# Design review: a nanobody against a bacterial SH3 domain-containing protein

The target was a bacterial SH3 domain-containing protein, or possibly one domain of it.

Target sequence: MQALITTAHHTDYPNPIAFRAGERVSIGHEDDEFPCWVRTLTADGNEGWAPLSLLTLAAEGEALAQQDYTARELDVVVGERVRVERELAGWLWAHNEAGQSGWIPASAIAPVS

Starting nanobody, numbered sequentially rather than by an antibody scheme: EVQLVESGGGLVQAGGSLRLFCAASGFTFSDYEMAWLRQAPGKRREWVAMISRKGHIYYADSVKDRFTISRDNAKNTVSLQMNSLKPEDTAIYFCAAYLRPGSQKLKGDDHWGQGTQVTVSS

Computed backbone of the complex, before any changes:
């Protein structure tokens, strides 16, 4: 749950893809190296990577979102404390003390020996 | 700095063929998945074809068996051979590059060309 940031993460992702539960999206194929992520196109024309586990395949090349999602990343600095909510394919959904949330790489909280 | 420049568009009769090219510069081409998308008037943008870093290929059903995507990592190019063209294929065709999700960035460093017009007359 609680974790200490040991490697900083900075993002410049000004318009992360997002969708809501019940939304229909277009999907491509899974990534070659990270098969739990699929390229996703939302009706507003935005594109990005989304977790396949949040989508139910519908028609060919289309899926129905089962949950709300955003690809928003969270900036973190060394020494900062975060609450980790979930992990997906090397990324952590984390909350900082200011109430902001987003994805950070799992390497940002390098293993405590 | 980063550029994707499409070429090869134009006017062609139904049943004809056309080959689109996309020349890439300013990034490590072999790290990117390449895609062709299109947008017809009054329609949303759609994927036409994708080719992964490792050469896995995906086609929209509407173009399957008529279009062929290929990439040349030595020349930093991706192409789309379009055969048996139909009026429904009329659109602006865009080249796109997607950085794979990885340990360092969830954000794709997406790159887009300006598009090239393909018009298929009956």
């Amino acid at each position: 749950m609680q974790a200490l940031i040991t490697t900083a993460h900075h993002t410049d992702y000004p318009n992360p893809i997002a969708f809501r539960a019940g939304e229909r999206v277009s999907i491509g194929h899974e990534d070659d190296e990270f098969p739990c992520w699929v390229r996703t196109l939302t009706a507003d024309g935005n594109e990005g990577w989304a977790p396949l586990s949040l989508l139910t395949l519908a028609a060919e090349g289309e899926a129905l979102a089962q949950q709300d999602y955003t690809a928003r990343e969270l900036d973190v600095v060394v020494g900062e404390r975060v609450r980790v909510e979930r992990e997906l394919a090397g990324w952590l959904w984390a909350h900082n003390e200011a109430g902001q949330s987003g994805w950070i790489p799992a390497s940002a909280i390098a293993p405590v020996s | 700095e980063v550029q994707l420049v499409e070429s090869g568009g134009g006017l062609v009769q139904a049943g004809g063929s056309l080959r689109l090219f996309c020349a890439a510069s300013g990034f490590t081409f072999s790290d990117y998945e390449m895609a062709w998308l299109r947008q017809a008037p009054g329609k949303r943008r759609e994927w036409v074809a994708m080719i992964s870093r490792k050469g896995h290929i995906y086609y929209a059903d509407s173009v399957k068996d008529r279009f062929t995507i290929s990439r040349d990592n030595a020349k930093n190019t991706v192409s789309l051979q379009m055969n048996s063209l139909k009026p429904e294929d009329t659109a602006i065709y865009f080249c796109a590059a997607y950085l794979r999700p990885g340990s360092q960035k969830l954000k794709g460093d997406d790159h887009w060309g300006q598009g090239t017009q393909v018009t298929v007359s009956s």

The structures and binding effects described here, however plausible, were computed and not measured.

## Step 1: Q104I

Once Q104I was in the binder's CDR3, predicted affinity was essentially unchanged. The glutamine had only grazed target H9, W91 and P105, and isoleucine did the same. A hydrophobic side chain probably had too little surface to bury here. The starting design remained the template, the best design so far and the basis for the next replacement.

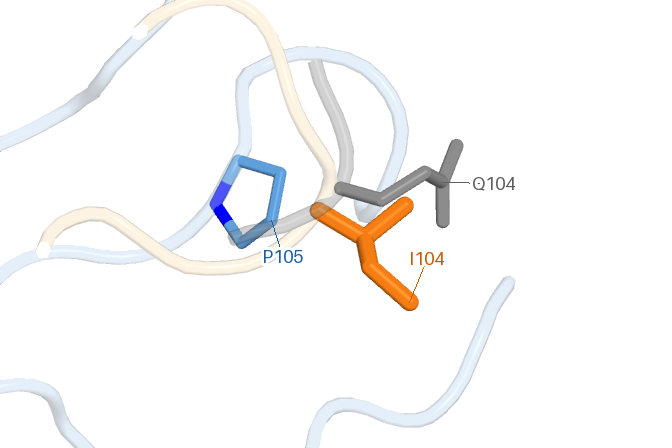
Q104I near target P105, with the old side chain in gray, the new one in orange and the target in blue. Here and below, any dashes link polar atoms that lie close in one sampled model; a bond that most other predictions lack is treated as absent in the text.

## Step 2: S103W

The verdict on S103W, also in CDR3, was that it was predicted to bind about as well as the template. Serine lay at the fringe of target W91 and P105, and the much larger tryptophan only brushed target G90 and P105. The ring apparently found no pocket to fill, and serine was kept.

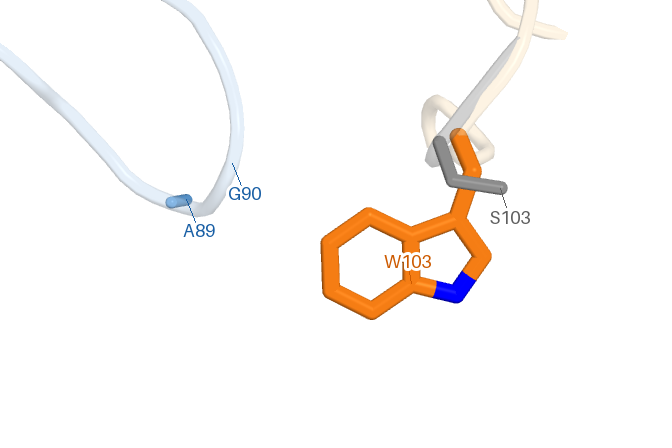
S103W beside target A89 and G90.

## Step 3: K107S

Set against the template, the predicted affinity of the CDR3 variant K107S came out ahead. Lysine and serine both rested against target Y13 and made a backbone hydrogen bond to target E73, so the contacts did not explain the gain. One possibility was that lysine's charge was costly to hold at the interface without a salt bridge. K107S was carried forward.

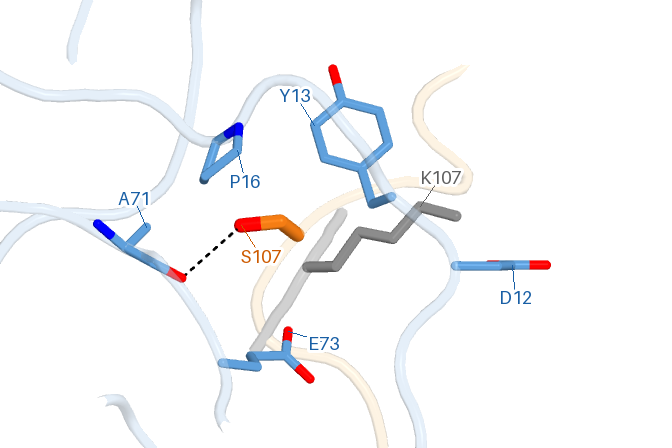
K107S among target D12, Y13, P16, A71 and E73.

## Step 4: K105N

With K105N in CDR3, computed affinity stayed about where it was. The lysine had formed a salt bridge with target D12, whereas asparagine made only glancing contact with target E73 and W91. The ion pair therefore seemed to be worth little, as is common for salt bridges exposed to water. The template kept K105.

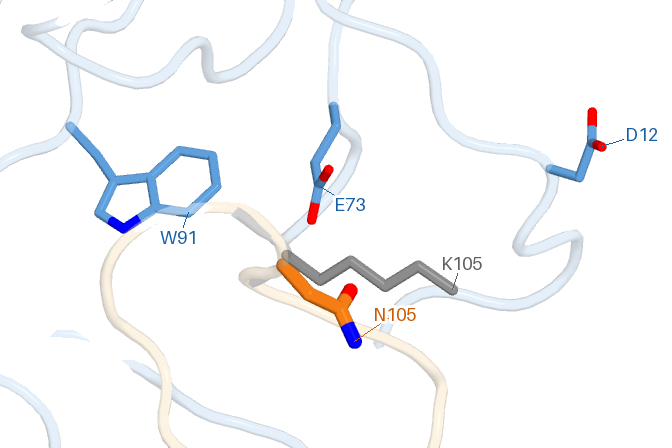
K105N with target D12, E73 and W91.

## Step 5: Y98W

For Y98W in CDR3, the prediction was weaker binding. Tyrosine lay against target R39 and E47 and hydrogen-bonded to the latter. Tryptophan kept R39 and reached target W49 but gave up E47, while binder W47 lost contact with target S26, I27 and G28. The larger ring may have unsettled the neighboring framework contacts as well as removing the hydrogen bond. A new salt bridge from binder K54 to target E33 did not compensate, and Y98 stayed.

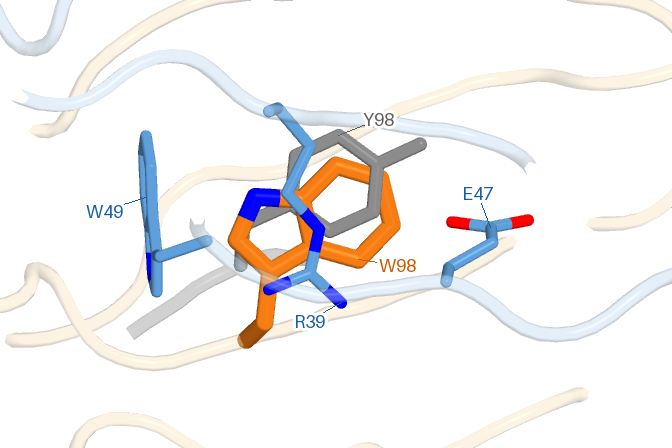
Y98W with target R39, E47 and W49.

## Step 6: S103N

The modelled affinity of S103N came out even with the template's. Serine had skimmed target W91, and asparagine made no lasting contact with the target. Elsewhere, binder E33 and M50 lost their contacts with target H29, while binder W47 gained one with target E47. As with tryptophan, position 103 seemed too peripheral to matter, and the template was unchanged.

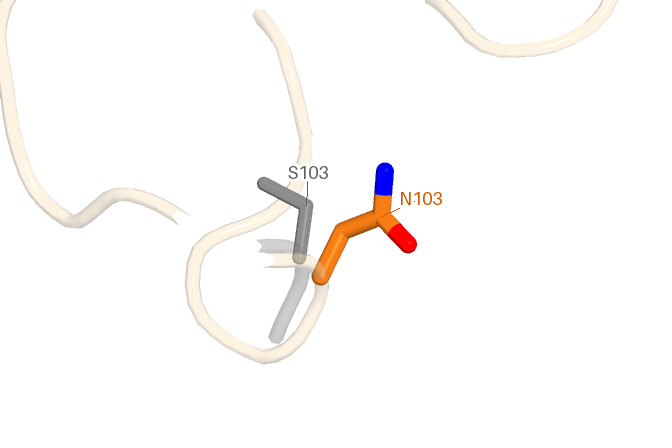
S103N, with no target residue close enough to be drawn.

## Step 7: G108K

Once G108K was in CDR3, predicted affinity was lower. Glycine had been just within reach of target Y13. Lysine settled against target D12, but the adjacent binder S107 lost its backbone hydrogen bond to target E73. Glycine allows backbone shapes and close approaches that other residues resist, and the loop may have depended on that freedom. G108 was retained.

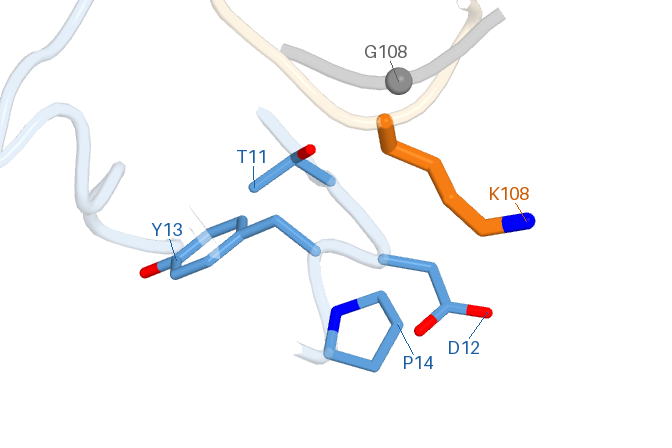
G108K beside target T11, D12, Y13 and P14.

## Step 8: Q104S

The Q104S variant was expected to bind much like the template. Glutamine lightly touched target H9, E73, W91 and P105, and the shorter serine still grazed H9 and W91. The contacts it shed were presumably too faint to count for much. The replacement was not adopted.

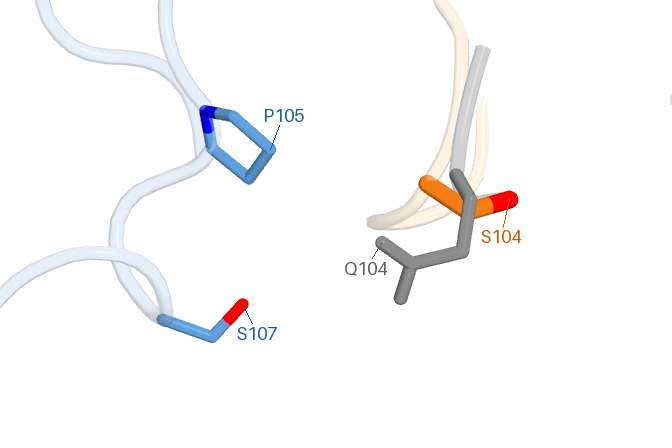
Q104S near target P105 and S107.

## Step 9: L106F

Compared with the template, L106F came out level in predicted affinity. This CDR3 leucine nestled among target W37, A71, E73, W91 and W103, with a backbone hydrogen bond to E73. Phenylalanine kept all of these and extended to target Y69 and L88. However, backbone hydrogen bonds from binder P101 to target W91 and from binder S107 to target E73 disappeared. The tryptophan-rich pocket seemed to accept either hydrophobe, with the extra burial perhaps offset by the lost bonds. Leucine stayed.

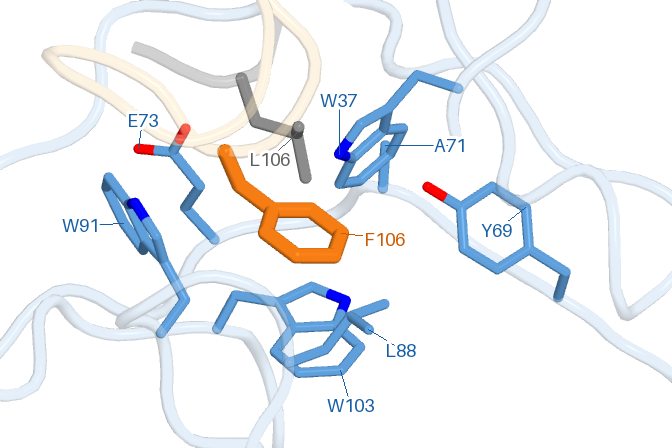
L106F among target W37, Y69, A71, E73, L88, W91 and W103.

## Step 10: Q104T

With Q104T in the sequence, modelled affinity hardly moved. Threonine reproduced glutamine's faint contacts with target H9, E73, W91 and P105. A branched polar side chain thus appeared to offer no more at this edge of the interface than the branched hydrophobic one had, and the template stood.

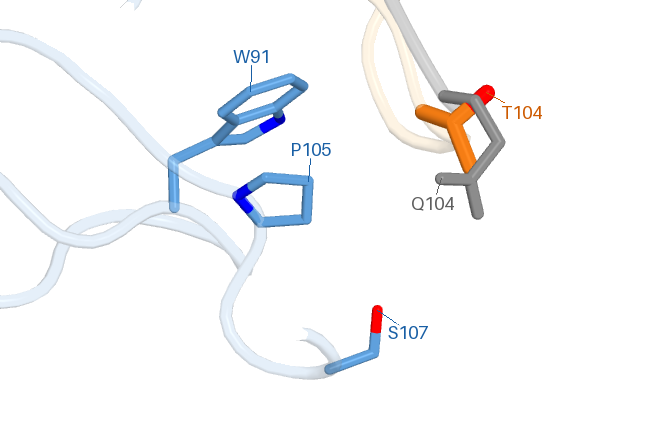
Q104T near target W91, P105 and S107.

## Step 11: S107M

The prediction for S107M was binding on a par with the template. Methionine preserved serine's contact with target Y13 and its backbone hydrogen bond to target E73, and also reached target P16, I17, G48 and A71. The wider footprint brought no clear benefit. Since a long neutral residue matched a short one, the original lysine's drawback was more likely charge than length. Serine was kept.

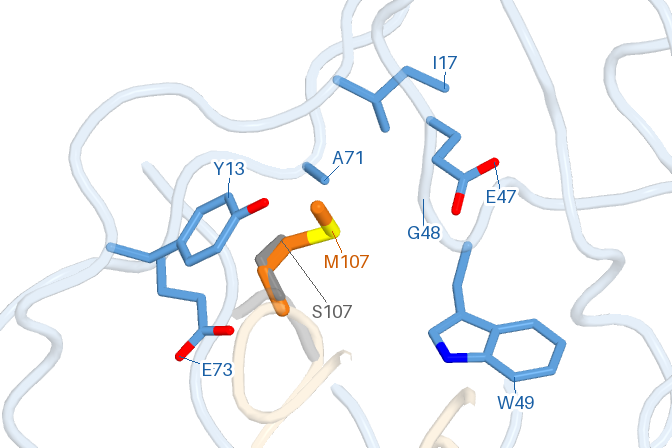
S107M among target Y13, I17, E47, G48, W49, A71 and E73.

## Step 12: Y98F

The computed affinity of Y98F fell behind that of the template. Phenylalanine still leaned on target R39 but lost both the contact and the hydrogen bond with target E47. The framework also loosened, as binder R45 left target L41 and binder W47 left target T40 and L41. Because only the hydroxyl had been removed, this step pointed most directly to its bond with E47 as an anchor. The template kept tyrosine.

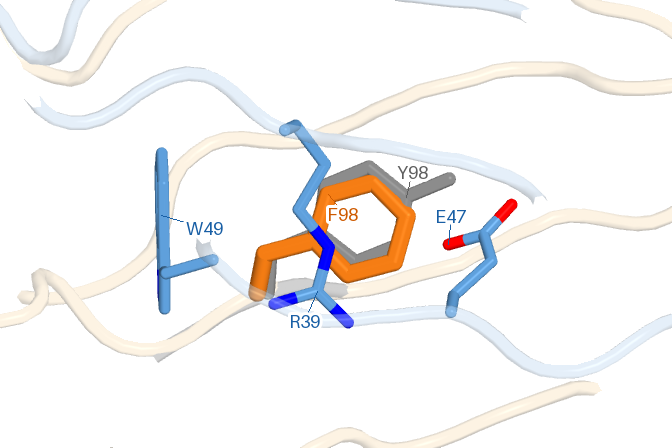
Y98F with target R39, E47 and W49.

## Step 13: Y98K

Once Y98K was in place, predicted affinity dropped. Lysine stayed against target R39 and E47 and exchanged tyrosine's hydrogen bond for a salt bridge with E47, but it also put a positive charge close to R39. That repulsion, along with the loss of the ring, probably outweighed the ion pair. Tyrosine, which could serve both oppositely charged neighbors while staying neutral, was retained.

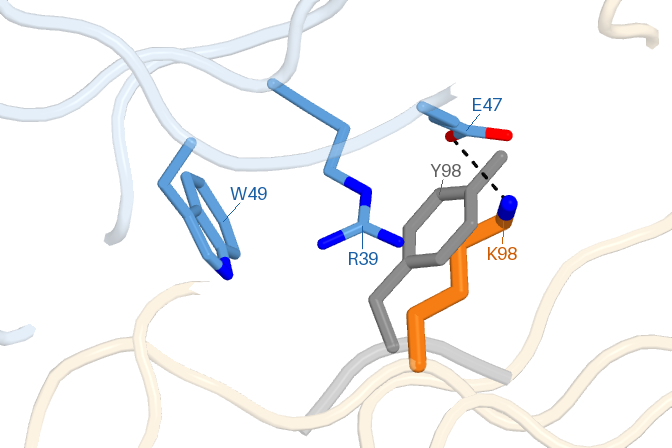
Y98K with target R39, E47 and W49.

## Step 14: Q104A

Q104A was predicted to bind the target about as well as the template did. Alanine remained loosely near target H9, W91 and P105, dropping only glutamine's marginal contact with target E73. With isoleucine, serine and threonine also neutral, the side chain at 104 appeared to contribute little. The template was left alone.

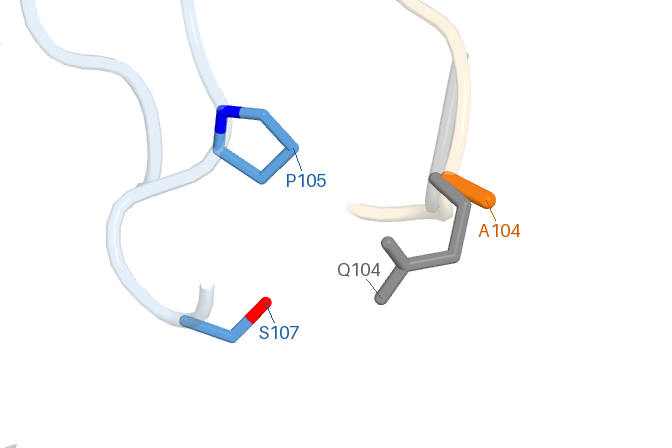
Q104A near target P105 and S107.

## Step 15: R100G

Set against the template, the CDR3 variant R100G came out ahead in predicted affinity. The arginine had formed a salt bridge with target E33 in the starting design, but in the template it only skirted target D31, E33, F34 and W49. Glycine stayed faintly in touch with D31 and W49, while binder R45 and W47 gained contact with target E47. Removing a bulky, poorly engaged side chain may have let the loop and framework seat more comfortably. R100G joined K107S in the template.

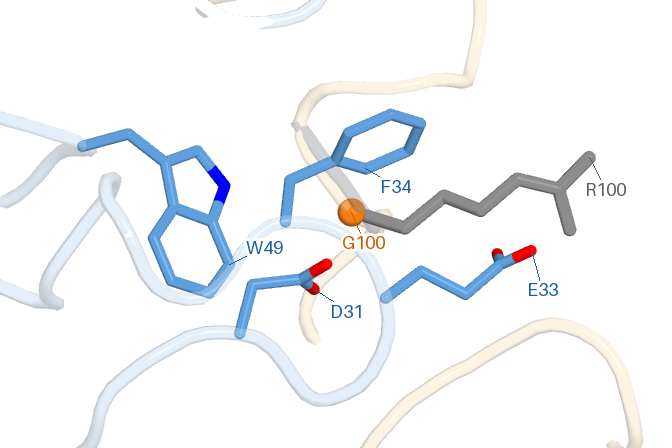
R100G with target D31, E33, F34 and W49.

## Step 16: G108F

With G108F in the new template, computed affinity was lower. Where glycine had scarcely met target Y13, phenylalanine pressed against it and added a backbone hydrogen bond, although binder R45 lost its packing with target E47. The local contacts alone did not explain the decline. That both lysine and phenylalanine fared worse suggested a need for glycine's small size or flexibility, and G108 stayed.

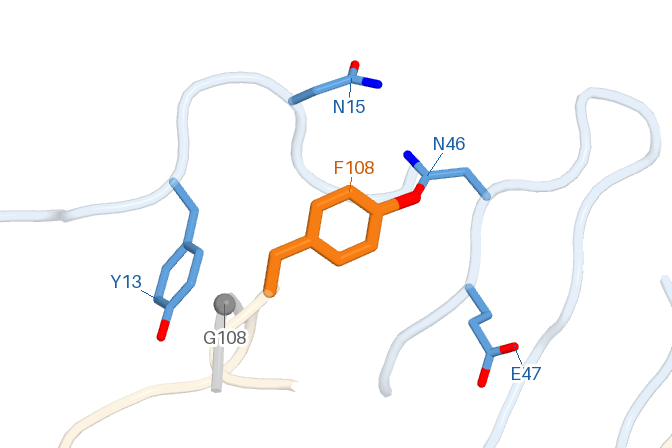
G108F beside target Y13, N15, N46 and E47.

## Step 17: S52K

The verdict on S52K, in CDR2, was weaker predicted binding. Serine had hydrogen-bonded to target D32. Lysine lay along D32 without forming a salt bridge and bonded instead to the backbone of target E30, while binder E33 lost its hydrogen bond and packing with target H29. Although its charge complemented this acidic loop, lysine was probably too long for a spot that a short hydroxyl fitted. Serine was retained.

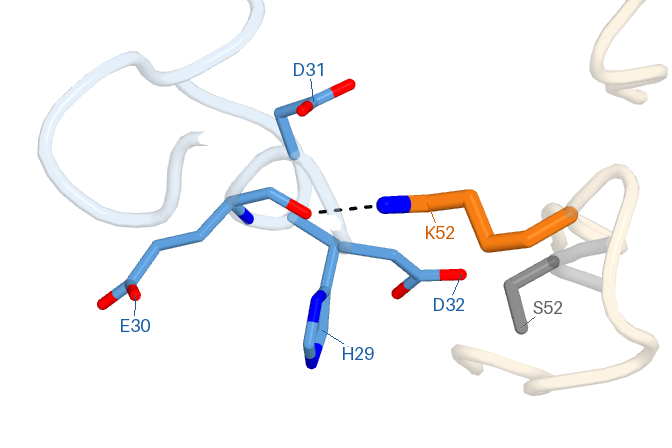
S52K with target H29, E30, D31 and D32.

## Step 18: L99I

The modelled affinity of L99I, in CDR3, came out even with the template's. Both residues hydrogen-bonded to target W49 through their backbone, which likely explained why a change in side-chain branching mattered so little. Binder K54 gained contact with target E33 to no evident effect, and leucine was kept.

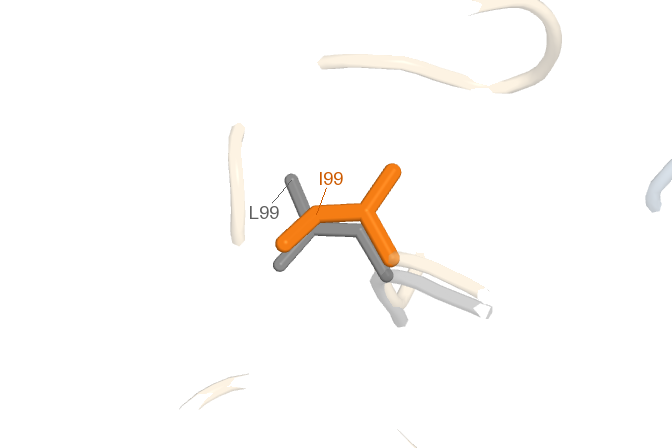
L99I, with no target residue near enough to be shown.

## Step 19: E33D

Once E33D was in the binder's CDR1, predicted affinity was higher. Glutamate had hydrogen-bonded to target H29, rested against that residue and target W49, and sat near the like charge of target D31. Aspartate kept the hydrogen bond, lost the packing and lay near both target D31 and D32. These contacts did not account for the gain, though the shorter side chain may have held H29 at a smaller cost in flexibility. E33D was carried forward.

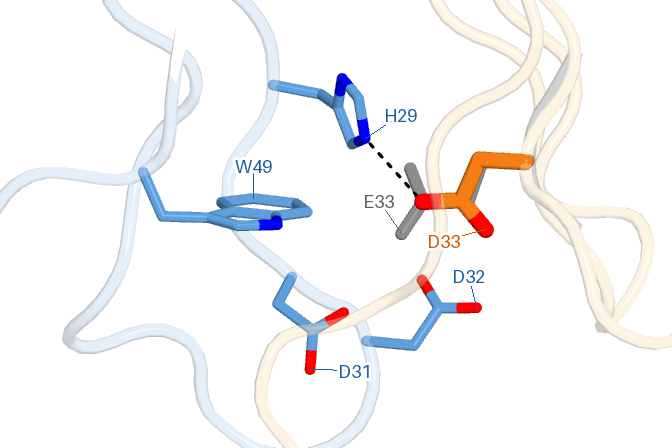
Binder E33D with target H29, D31, D32 and W49.

## The best design

The top-ranked variant combined E33D, R100G and K107S. Its predicted binding was far better than that of the starting design, and its interface was modelled with moderate confidence.

Final sequence: EVQLVESGGGLVQAGGSLRLFCAASGFTFSDYDMAWLRQAPGKRREWVAMISRKGHIYYADSVKDRFTISRDNAKNTVSLQMNSLKPEDTAIYFCAAYLGPGSQKLSGDDHWGQGTQVTVSS

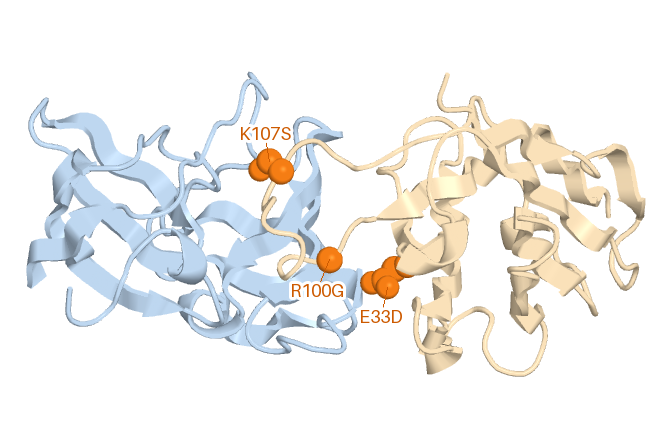
The final complex, with the target in pale blue, the binder in pale orange and the side chains that differ from the start as orange spheres.

## What this target wants from a binder

In CDR3, the predictions favored tyrosine at binder position 98, with its ring against target R39 and its hydroxyl bonded to target E47. Leucine or phenylalanine at 106 suited the pocket formed by target W37, W91 and W103. Glycine was preferred at binder positions 100 and 108, and an uncharged residue, serine or methionine, at 107. Facing target H29 and the acidic loop after it, the predictions favored short hydrogen-bonding side chains: aspartate at binder position 33 and serine at 52.

Other binder residues carried much of the modelled interface but were never replaced, so their requirements remained untested. Framework W47 covered the target strands around I27 and T40, P101 sat among target F34, W37 and W49, H56 bonded to target D32, and D110 paired with target R39.

The predictions disfavored lysine at binder positions 52, 98, 107 and 108 and arginine at 100, so nearby acidic residues were a poor reason to place a positive charge. They also disfavored losing the hydroxyl at 98 or adding bulk at 108. The replacements tried at 99, 103, 104 and 105 made little difference, and a wider set of contacts did not by itself raise predicted affinity.